# Fitting a nanobody to the helices of a hemerythrin-like protein

A helical surface offers a binder little free backbone to pair with, so recognition depends largely on side chains. This site, on a hemerythrin-like domain-containing protein from Burkholderiales, mixed acidic and basic residues with hydrophobic ones and exposed glycines. A nanobody had to cover the nonpolar patches without stranding the charges beside them.

Target sequence: MDISRFMDHHVDILHSIREMRDHSKAGVAEHAGEISRAIMKLRSKVSLHLATENKVMYPAIYALQDPEITKLAHGFQDEMDGLARAFDGFCRRWRQARAVAEDPEGFRNDANTVIKALHQRIQRENMHFYPRLIQAA

Starting nanobody: EVQLVESGGGLVQAGGSLGLSCSASGLLLIIYMTGWYRQAPGKQREFVARIRGSGRIDYADTVKGRFTISRDNAKNTVYLQMNSLKPEDTAVYYCSSKIVGGGEYWGQGTLVTVSS

Modelled complex:
């Protein structure tokens, strides 16, 4: 199982989060177009990553029939269902530049909750999940 | 900083009902495994109910059919509706949230007393 592919997806996602944050720091209303485009790019990267995890990574983990790794994977997979719903809602609320420009404070508050959770999830996977998968391989 | 705050405890007669809530700040309950535990005097803390990020729910056998756990994602709050209460349900009820590779958080607890 090629964990490096999933780590490459993480690098791409983190770069897109940084792009969105840089535009937000420069001024949410003034950069609403750039922010909405960055959100759609981030959505595409997250969608590809989740699809690849669900179709390739998780089935390969469960095929190992290792109770300890299976329990860990179930935990991460279950949490991602919740995060994916929150992230999908975030993208729907803010995909249009007008929505971002009309409510900059709402956007900032929402991003500080949902995008922070996404960033922290990536860190937990890199620190606590992927190393266990590498060792098991 | 993460904080879980329980509310809704009190005194109720046997056969009655009571609703507990657990409000969270500093975390999204939709991605955490969040549940209720209880501790009666002189006993060990025991599992009551939990709801996972996916929405999957588990109950202890002793409360199945009487208690209902639910989550309001907009309010970032988890609820425990307790019906058909018995004296043996008397305990301090704790809210707990856990995430894989991260923290496990507990509230301070809320007292539920069920009288005959």
């Amino acid at each position: 199982m090629d964990i490096s592919r999933f780590m490459d997806h993480h690098v791409d996602i983190l770069h897109s989060i940084r792009e969105m944050r840089d535009h937000s720091k420069a001024g949410v209303a003034e950069h609403a177009g750039e922010i909405s485009r960055a959100i759609m790019k981030l959505r595409s990267k997250v969608s590809l990553h989740l699809a690849t995890e669900n179709k390739v990574m998780y089935p390969a983990i469960y095929a190992l029939q290792d109770p300890e790794i299976t329990k860990l994977a179930h935990g991460f997979q279950d949490e991602m269902d919740g995060l994916a719903r929150a992230f999908d809602g975030f993208c729907r609320r803010w995909r249009q530049a007008r929505a971002v420009a009309e409510d900059p404070e709402g956007f900032r508050n929402d991003a500080n909750t949902v995008i922070k959770a996404l960033h922290q999830r990536i860190q937990r996977e890199n620190m606590h999940f992927y190393p266990r998968l590498i060792q098991a391989a | 900083e993460v904080q879980l705050v329980e509310s809704g405890g009190g005194l109720v007669q046997a056969g009655g009902s009571l609703g507990l809530s657990c409000s969270a700040s500093g975390l999204l309950l939709i991605i955490y495994m969040t549940g209720w535990y209880r501790q009666a005097p002189g006993k060990q803390r025991e599992f009551v109910a939990r709801i996972r990020g996916s929405g999957r729910i588990d109950y202890a056998d002793t409360v199945k059919g009487r208690f209902t756990i639910s989550r309001d994602n907009a309010k970032n709050t988890v609820y425990l509706q307790m019906n058909s209460l018995k004296p043996e349900d008397t305990a301090v009820y704790y809210c707990s949230s856990k995430i894989v590779g991260g923290g496990e958080y507990w509230g301070q607890g809320t007292l539920v007393t069920v009288s005959s």

All structures and outcomes here were predicted by computer, and no binding was measured. Residues are numbered sequentially along each chain, without an antibody numbering scheme. Each round altered the reference, meaning the best design so far.

## The CDR2 and CDR1 contacts

The first round changed the binder's Arg52 to Thr in CDR2, and the variant ranked worse. Arginine had packed against the target's Asp78, which threonine only grazed. The shorter side chain probably lacked the reach, and it also removed a positive charge near an acid.

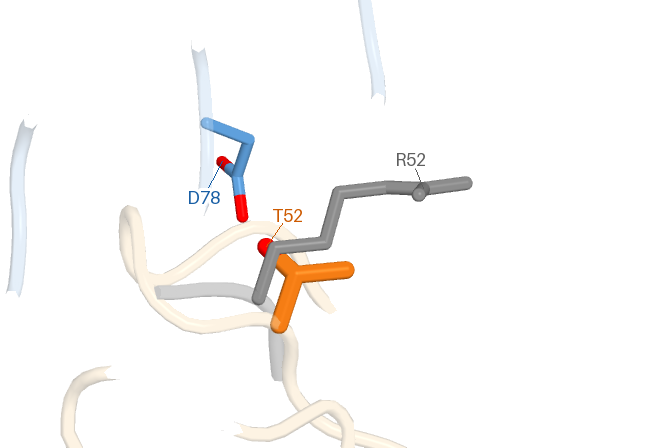
Arg52 to Thr beside the target's Asp78, with the old side chain in gray, the new one in orange and target residues in blue. Each close-up shows one of several predicted models, with close polar atoms joined by dashes; the text follows the consensus of the predictions, so the two can differ.

Changing Ile31 to Phe in CDR1 was strongly disfavored by the calculation. Isoleucine had rested on the target's Leu83, whereas the variant had no reliable docked position. A rigid aromatic ring may have been the wrong shape for this spot.

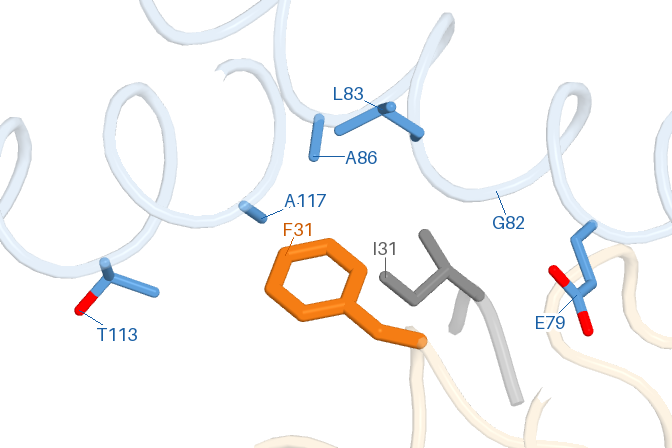
Ile31 to Phe near the target's Gly82, Leu83 and Ala86.

## CDR3 beside Phe76 and His128

For Gly101 to Ala in CDR3, the predicted effect was positive. Glycine had made a backbone hydrogen bond to the target's His128; alanine instead packed against both His128 and Phe76. A methyl group apparently suited the space beside these rings, and this design became the reference.

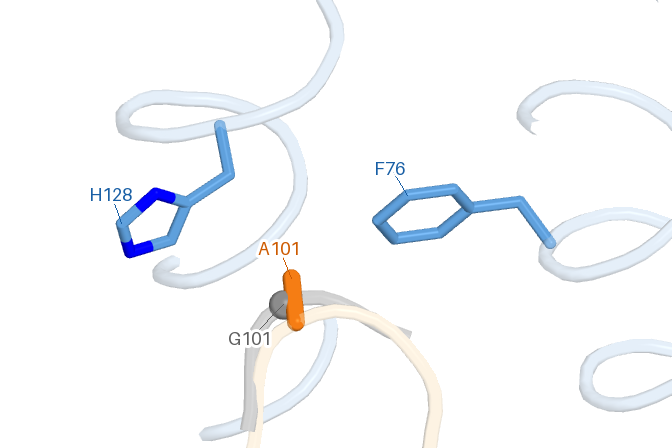
Gly101 to Ala with the target's Phe76 and His128.

The next round combined Leu28 to Ala in CDR1 with Ala101 to Val, and ranked far worse. Leu28 had covered the target's Thr113 and Val114, and Ala101 had met Phe76 and His128, but the variant could not be placed with confidence. Lost hydrophobic contact, crowding by valine, or both could have been responsible.

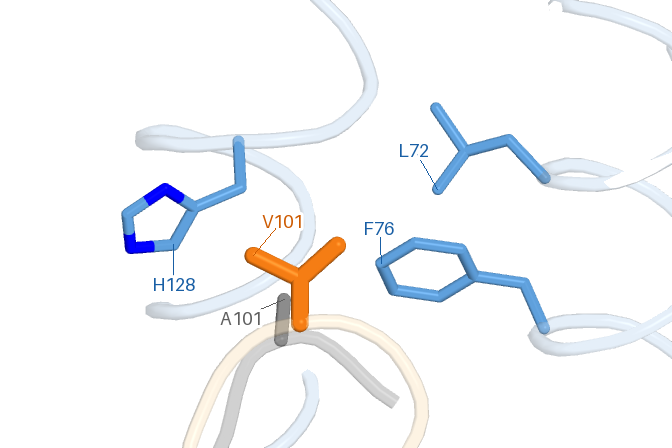
Ala101 to Val near the target's Leu72, Phe76 and His128.

## CDR1 and CDR2 along the Asp78 to Arg85 stretch

Two CDR1 changes, Gly26 to Ser and Ile30 to Glu, were together predicted to strengthen binding. Position 26 had no persistent target contact either way. Glu30 kept isoleucine's packing on the target's Gly82 and Arg85 and added a salt bridge to Arg85. The binder's Ile31 also reached Gly82, while Leu28 lost the target's Val114 and Val100 lost its backbone hydrogen bond to the target's Glu79. The charge pair was a plausible source of the gain, though neither change was tested alone. Both were carried forward.

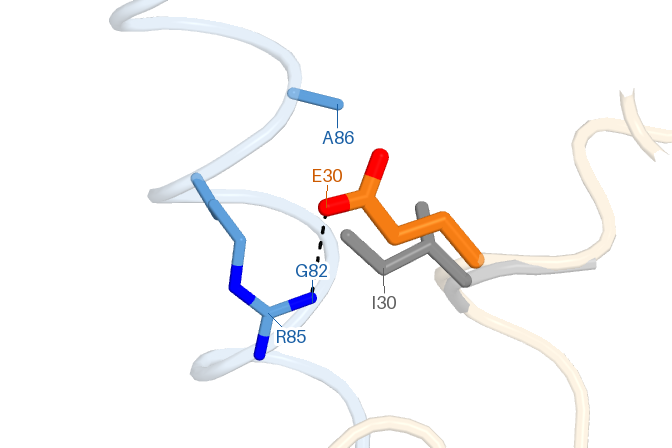
Ile30 to Glu with the target's Gly82, Arg85 and Ala86.

With Gly53 to Phe in CDR2, predicted affinity was much lower. The glycine backbone had hydrogen-bonded to the target's Asp78 and Arg85, and no dependable complex emerged with phenylalanine. Such a close backbone approach probably left little room for a ring.

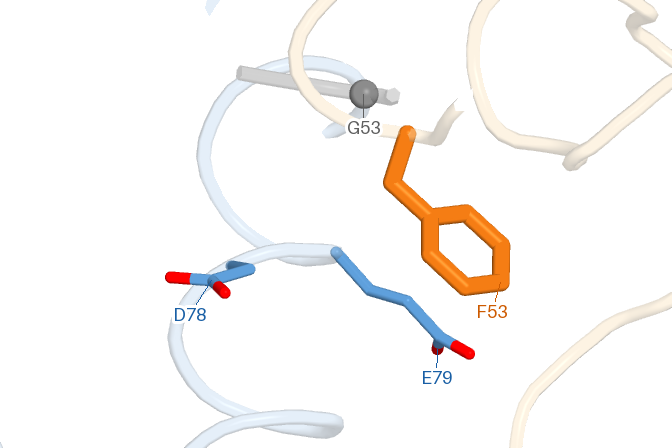
Gly53 to Phe beside the target's Asp78 and Glu79.

Ile31 to Leu ranked worse. Both isomers packed on the target's Gly82 and Leu83, but their surroundings differed. The binder's Tyr32 and Val100 gained contacts with the target's Glu79, while Glu30 left Gly82, Ile99 left Glu79, and Ser54 lost its backbone bond to Asp78. Moving the side chain's branch point may have shifted how the loops sat.

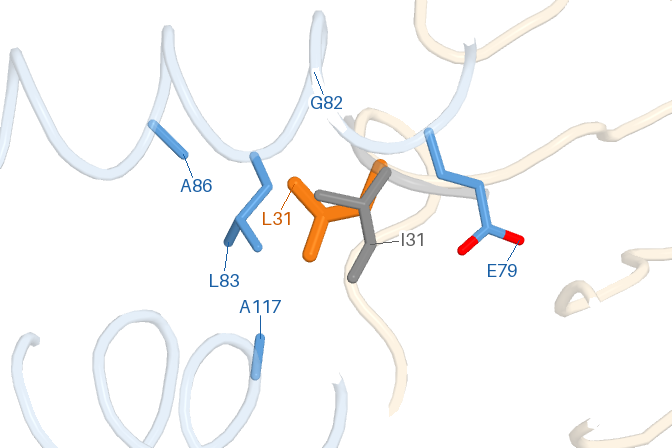
Ile31 to Leu among the target's Glu79, Gly82, Leu83 and Ala86.

Gly53 to Arg had a strongly negative predicted effect. Arginine packed against the target's Glu79, but the backbone bonds to Asp78 and Arg85 disappeared. Its CDR2 neighbors Arg52 and Ser54 also lost their hold on Asp78, and gains at the binder's Leu28 and Val100 did not compensate. As with phenylalanine, bulk seemed to be the problem, even with a charge suited to the nearby acids.

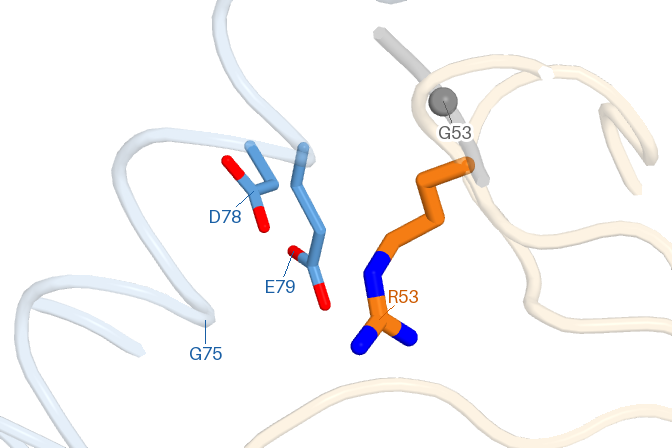
Gly53 to Arg near the target's Gly75, Asp78 and Glu79.

## The CDR3 backbone near Arg124

The calculation disfavored Gly102 to Pro. Either residue only brushed the target's Arg124. Elsewhere, the binder's Leu28, Tyr32 and Val100 gained contacts, while Glu30 and Ile99 lost packing. These mixed shifts did not explain the result, though proline may have constrained the loop awkwardly.

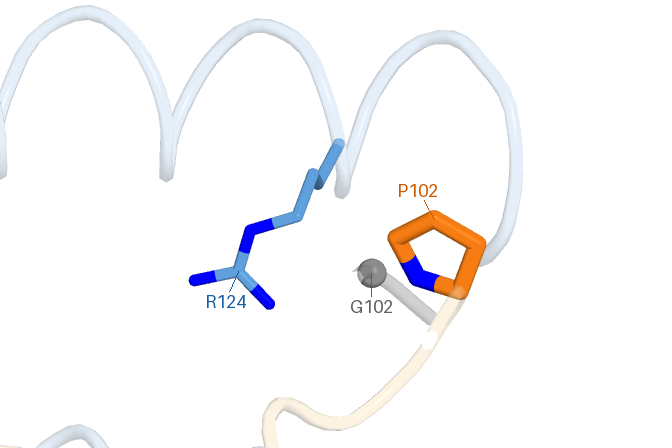
Gly102 to Pro beside the target's Arg124.

## Ser54 and the CDR1 side chains

Ser54 to Asn in CDR2 was predicted to weaken binding. Serine had hydrogen-bonded to the target's Asp78 through both backbone and side chain, and had packed on Asp81. Asparagine still bonded to Asp78 and packed against it, but gave up the backbone bond and Asp81. The binder's Arg52 and Gly53 also lost their Asp78 contacts, suggesting that the larger amide displaced the turn.

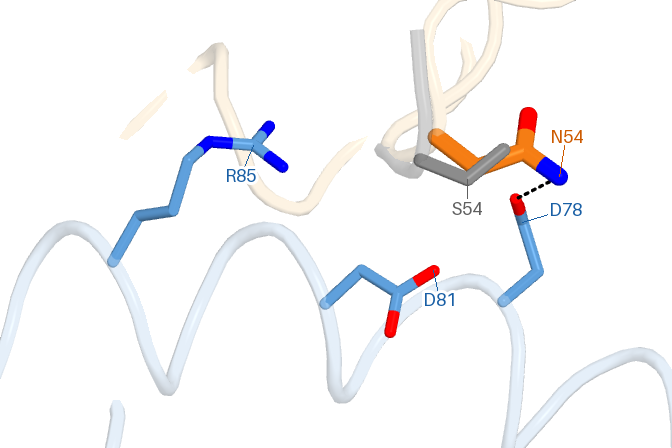
Ser54 to Asn with the target's Asp78, Asp81 and Arg85.

Pairing Ile31 to Tyr with Ser54 to Gly ranked far worse. No trustworthy arrangement remained to compare with isoleucine's packing on the target's Gly82 and Leu83 or serine's bonds to Asp78. Tyrosine echoed the earlier aromatic at position 31, and glycine removed a bonding hydroxyl, so either could have contributed.

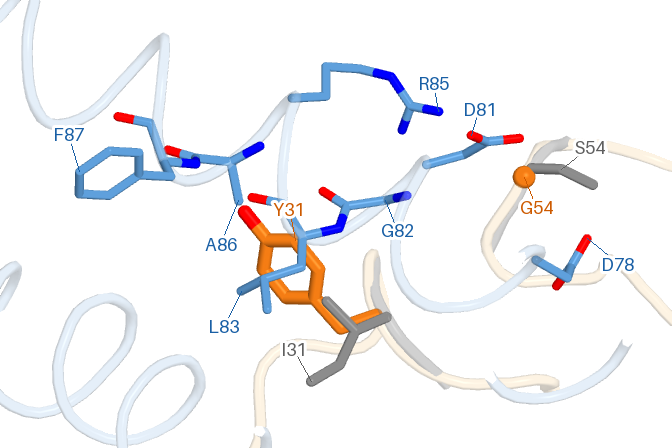
Ile31 to Tyr and Ser54 to Gly, laid onto the earlier design's pose, near the target's Asp78, Asp81, Gly82 and Leu83.

When Leu28 to Gly accompanied Ser54 to Asp, predicted affinity fell sharply, and the docking was again uncertain. Glycine removed the side chain that had touched the target's Thr113, while aspartate put a negative charge where serine had met Asp78 and Asp81. Lost packing and repulsion were both plausible, but could not be separated.

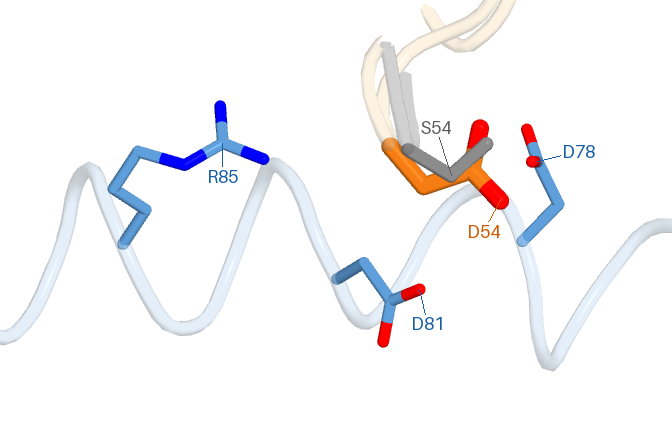
Ser54 to Asp, laid onto the earlier design's pose, near the target's Asp78, Asp81 and Arg85.

Glu30 to Leu together with Ile31 to Leu was heavily disfavored by the calculation. Leu30 made no lasting target contact, forfeiting the packing and the salt bridge to Arg85, and Leu31 kept the target's Leu83 but lost Gly82. The binder's Tyr32 gained contact with Glu79 as Ile99 lost it. Since Ile31 to Leu alone had cost less, removing the glutamate probably added to the penalty.

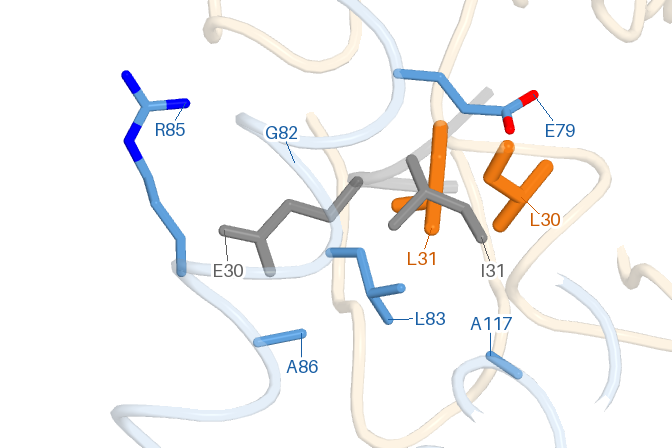
Glu30 to Leu and Ile31 to Leu near the target's Gly82, Leu83, Arg85 and Ala86.

## The flanks of CDR3 and CDR1

Ile99 to Gln in CDR3 ranked better and became the reference. Isoleucine had packed on the target's Glu79 and Arg124, whereas glutamine only lightly touched these and Gln120. The binder's Leu28 regained Val114, Tyr32 met Glu79, and Glu30 exchanged its Gly82 packing for a backbone hydrogen bond to Arg85. An amide may have suited the polar surroundings, or the benefit may have come through CDR1 resettling.

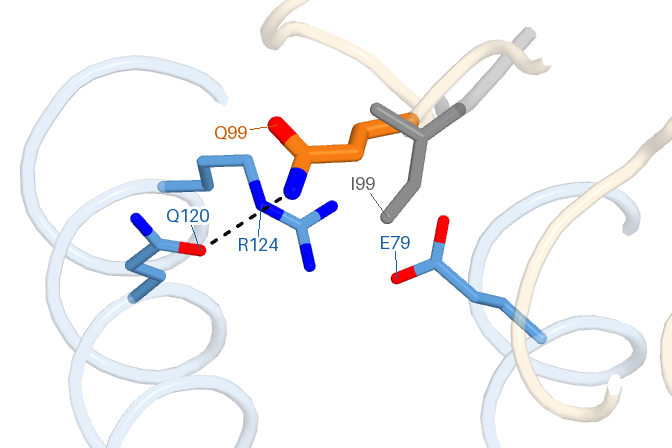
Ile99 to Gln with the target's Glu79, Gln120 and Arg124.

For Ser26 to Thr in CDR1, the predicted effect was strongly negative. Neither residue held a consistent target contact, and the only loss was Glu30's backbone bond to the target's Arg85. That hardly explained so large a drop, although threonine's branching might have disturbed the loop.

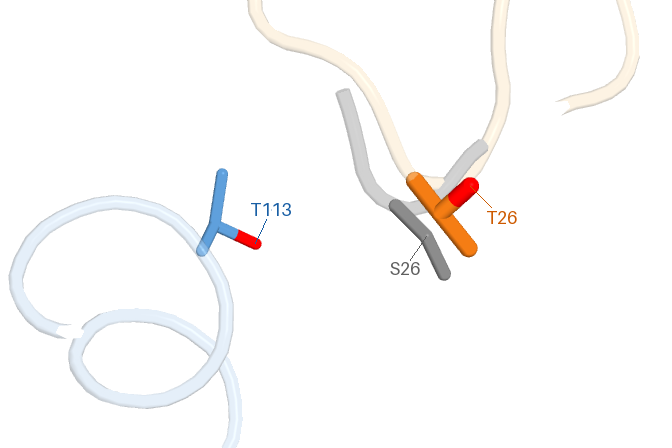
Ser26 to Thr with the target's Thr113.

## The assembled interface

The best design came from the Ile99 to Gln round and also carried Gly26 to Ser, Ile30 to Glu and Gly101 to Ala. It ranked far better than the start, with a confidently predicted interface.

Final nanobody: EVQLVESGGGLVQAGGSLGLSCSASSLLLEIYMTGWYRQAPGKQREFVARIRGSGRIDYADTVKGRFTISRDNAKNTVYLQMNSLKPEDTAVYYCSSKQVAGGEYWGQGTLVTVSS

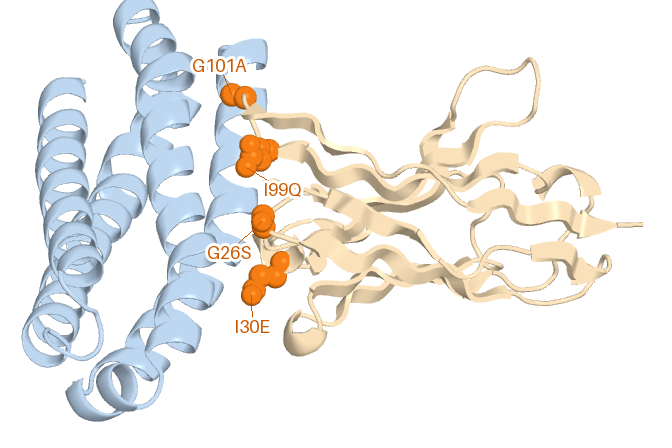
The whole final complex, with the target in pale blue, the binder in pale orange and side chains that differ from the start as orange spheres.

In CDR1, the predictions favored glutamate at position 30 facing the target's Arg85, and isoleucine at 31 over Gly82, Leu83 and Ala86. Leu28 covered the target's Thr113 and Val114, though it was never changed alone. In CDR2, they favored Arg52, Gly53 and Ser54 gathered around the target's Asp78, with a glycine and a small hydroxyl apparently permitting a close fit.

In CDR3, the preferences were polar glutamine at 99 and small alanine at 101, against the target's Phe76 and His128. Between them, the untested Val100 packed on Gly75, Phe76 and Glu79 and bonded through its backbone to Glu79 and Arg124. The binder's framework Arg71 remained near the target's Arg85, a possible repulsion that no round explored.

The predictions argued against leucine or an aromatic ring at binder position 31, threonine at 52, bulk at 53, asparagine at 54 and proline at 102. They also disfavored threonine at 26, so even a position without steady target contact called for care.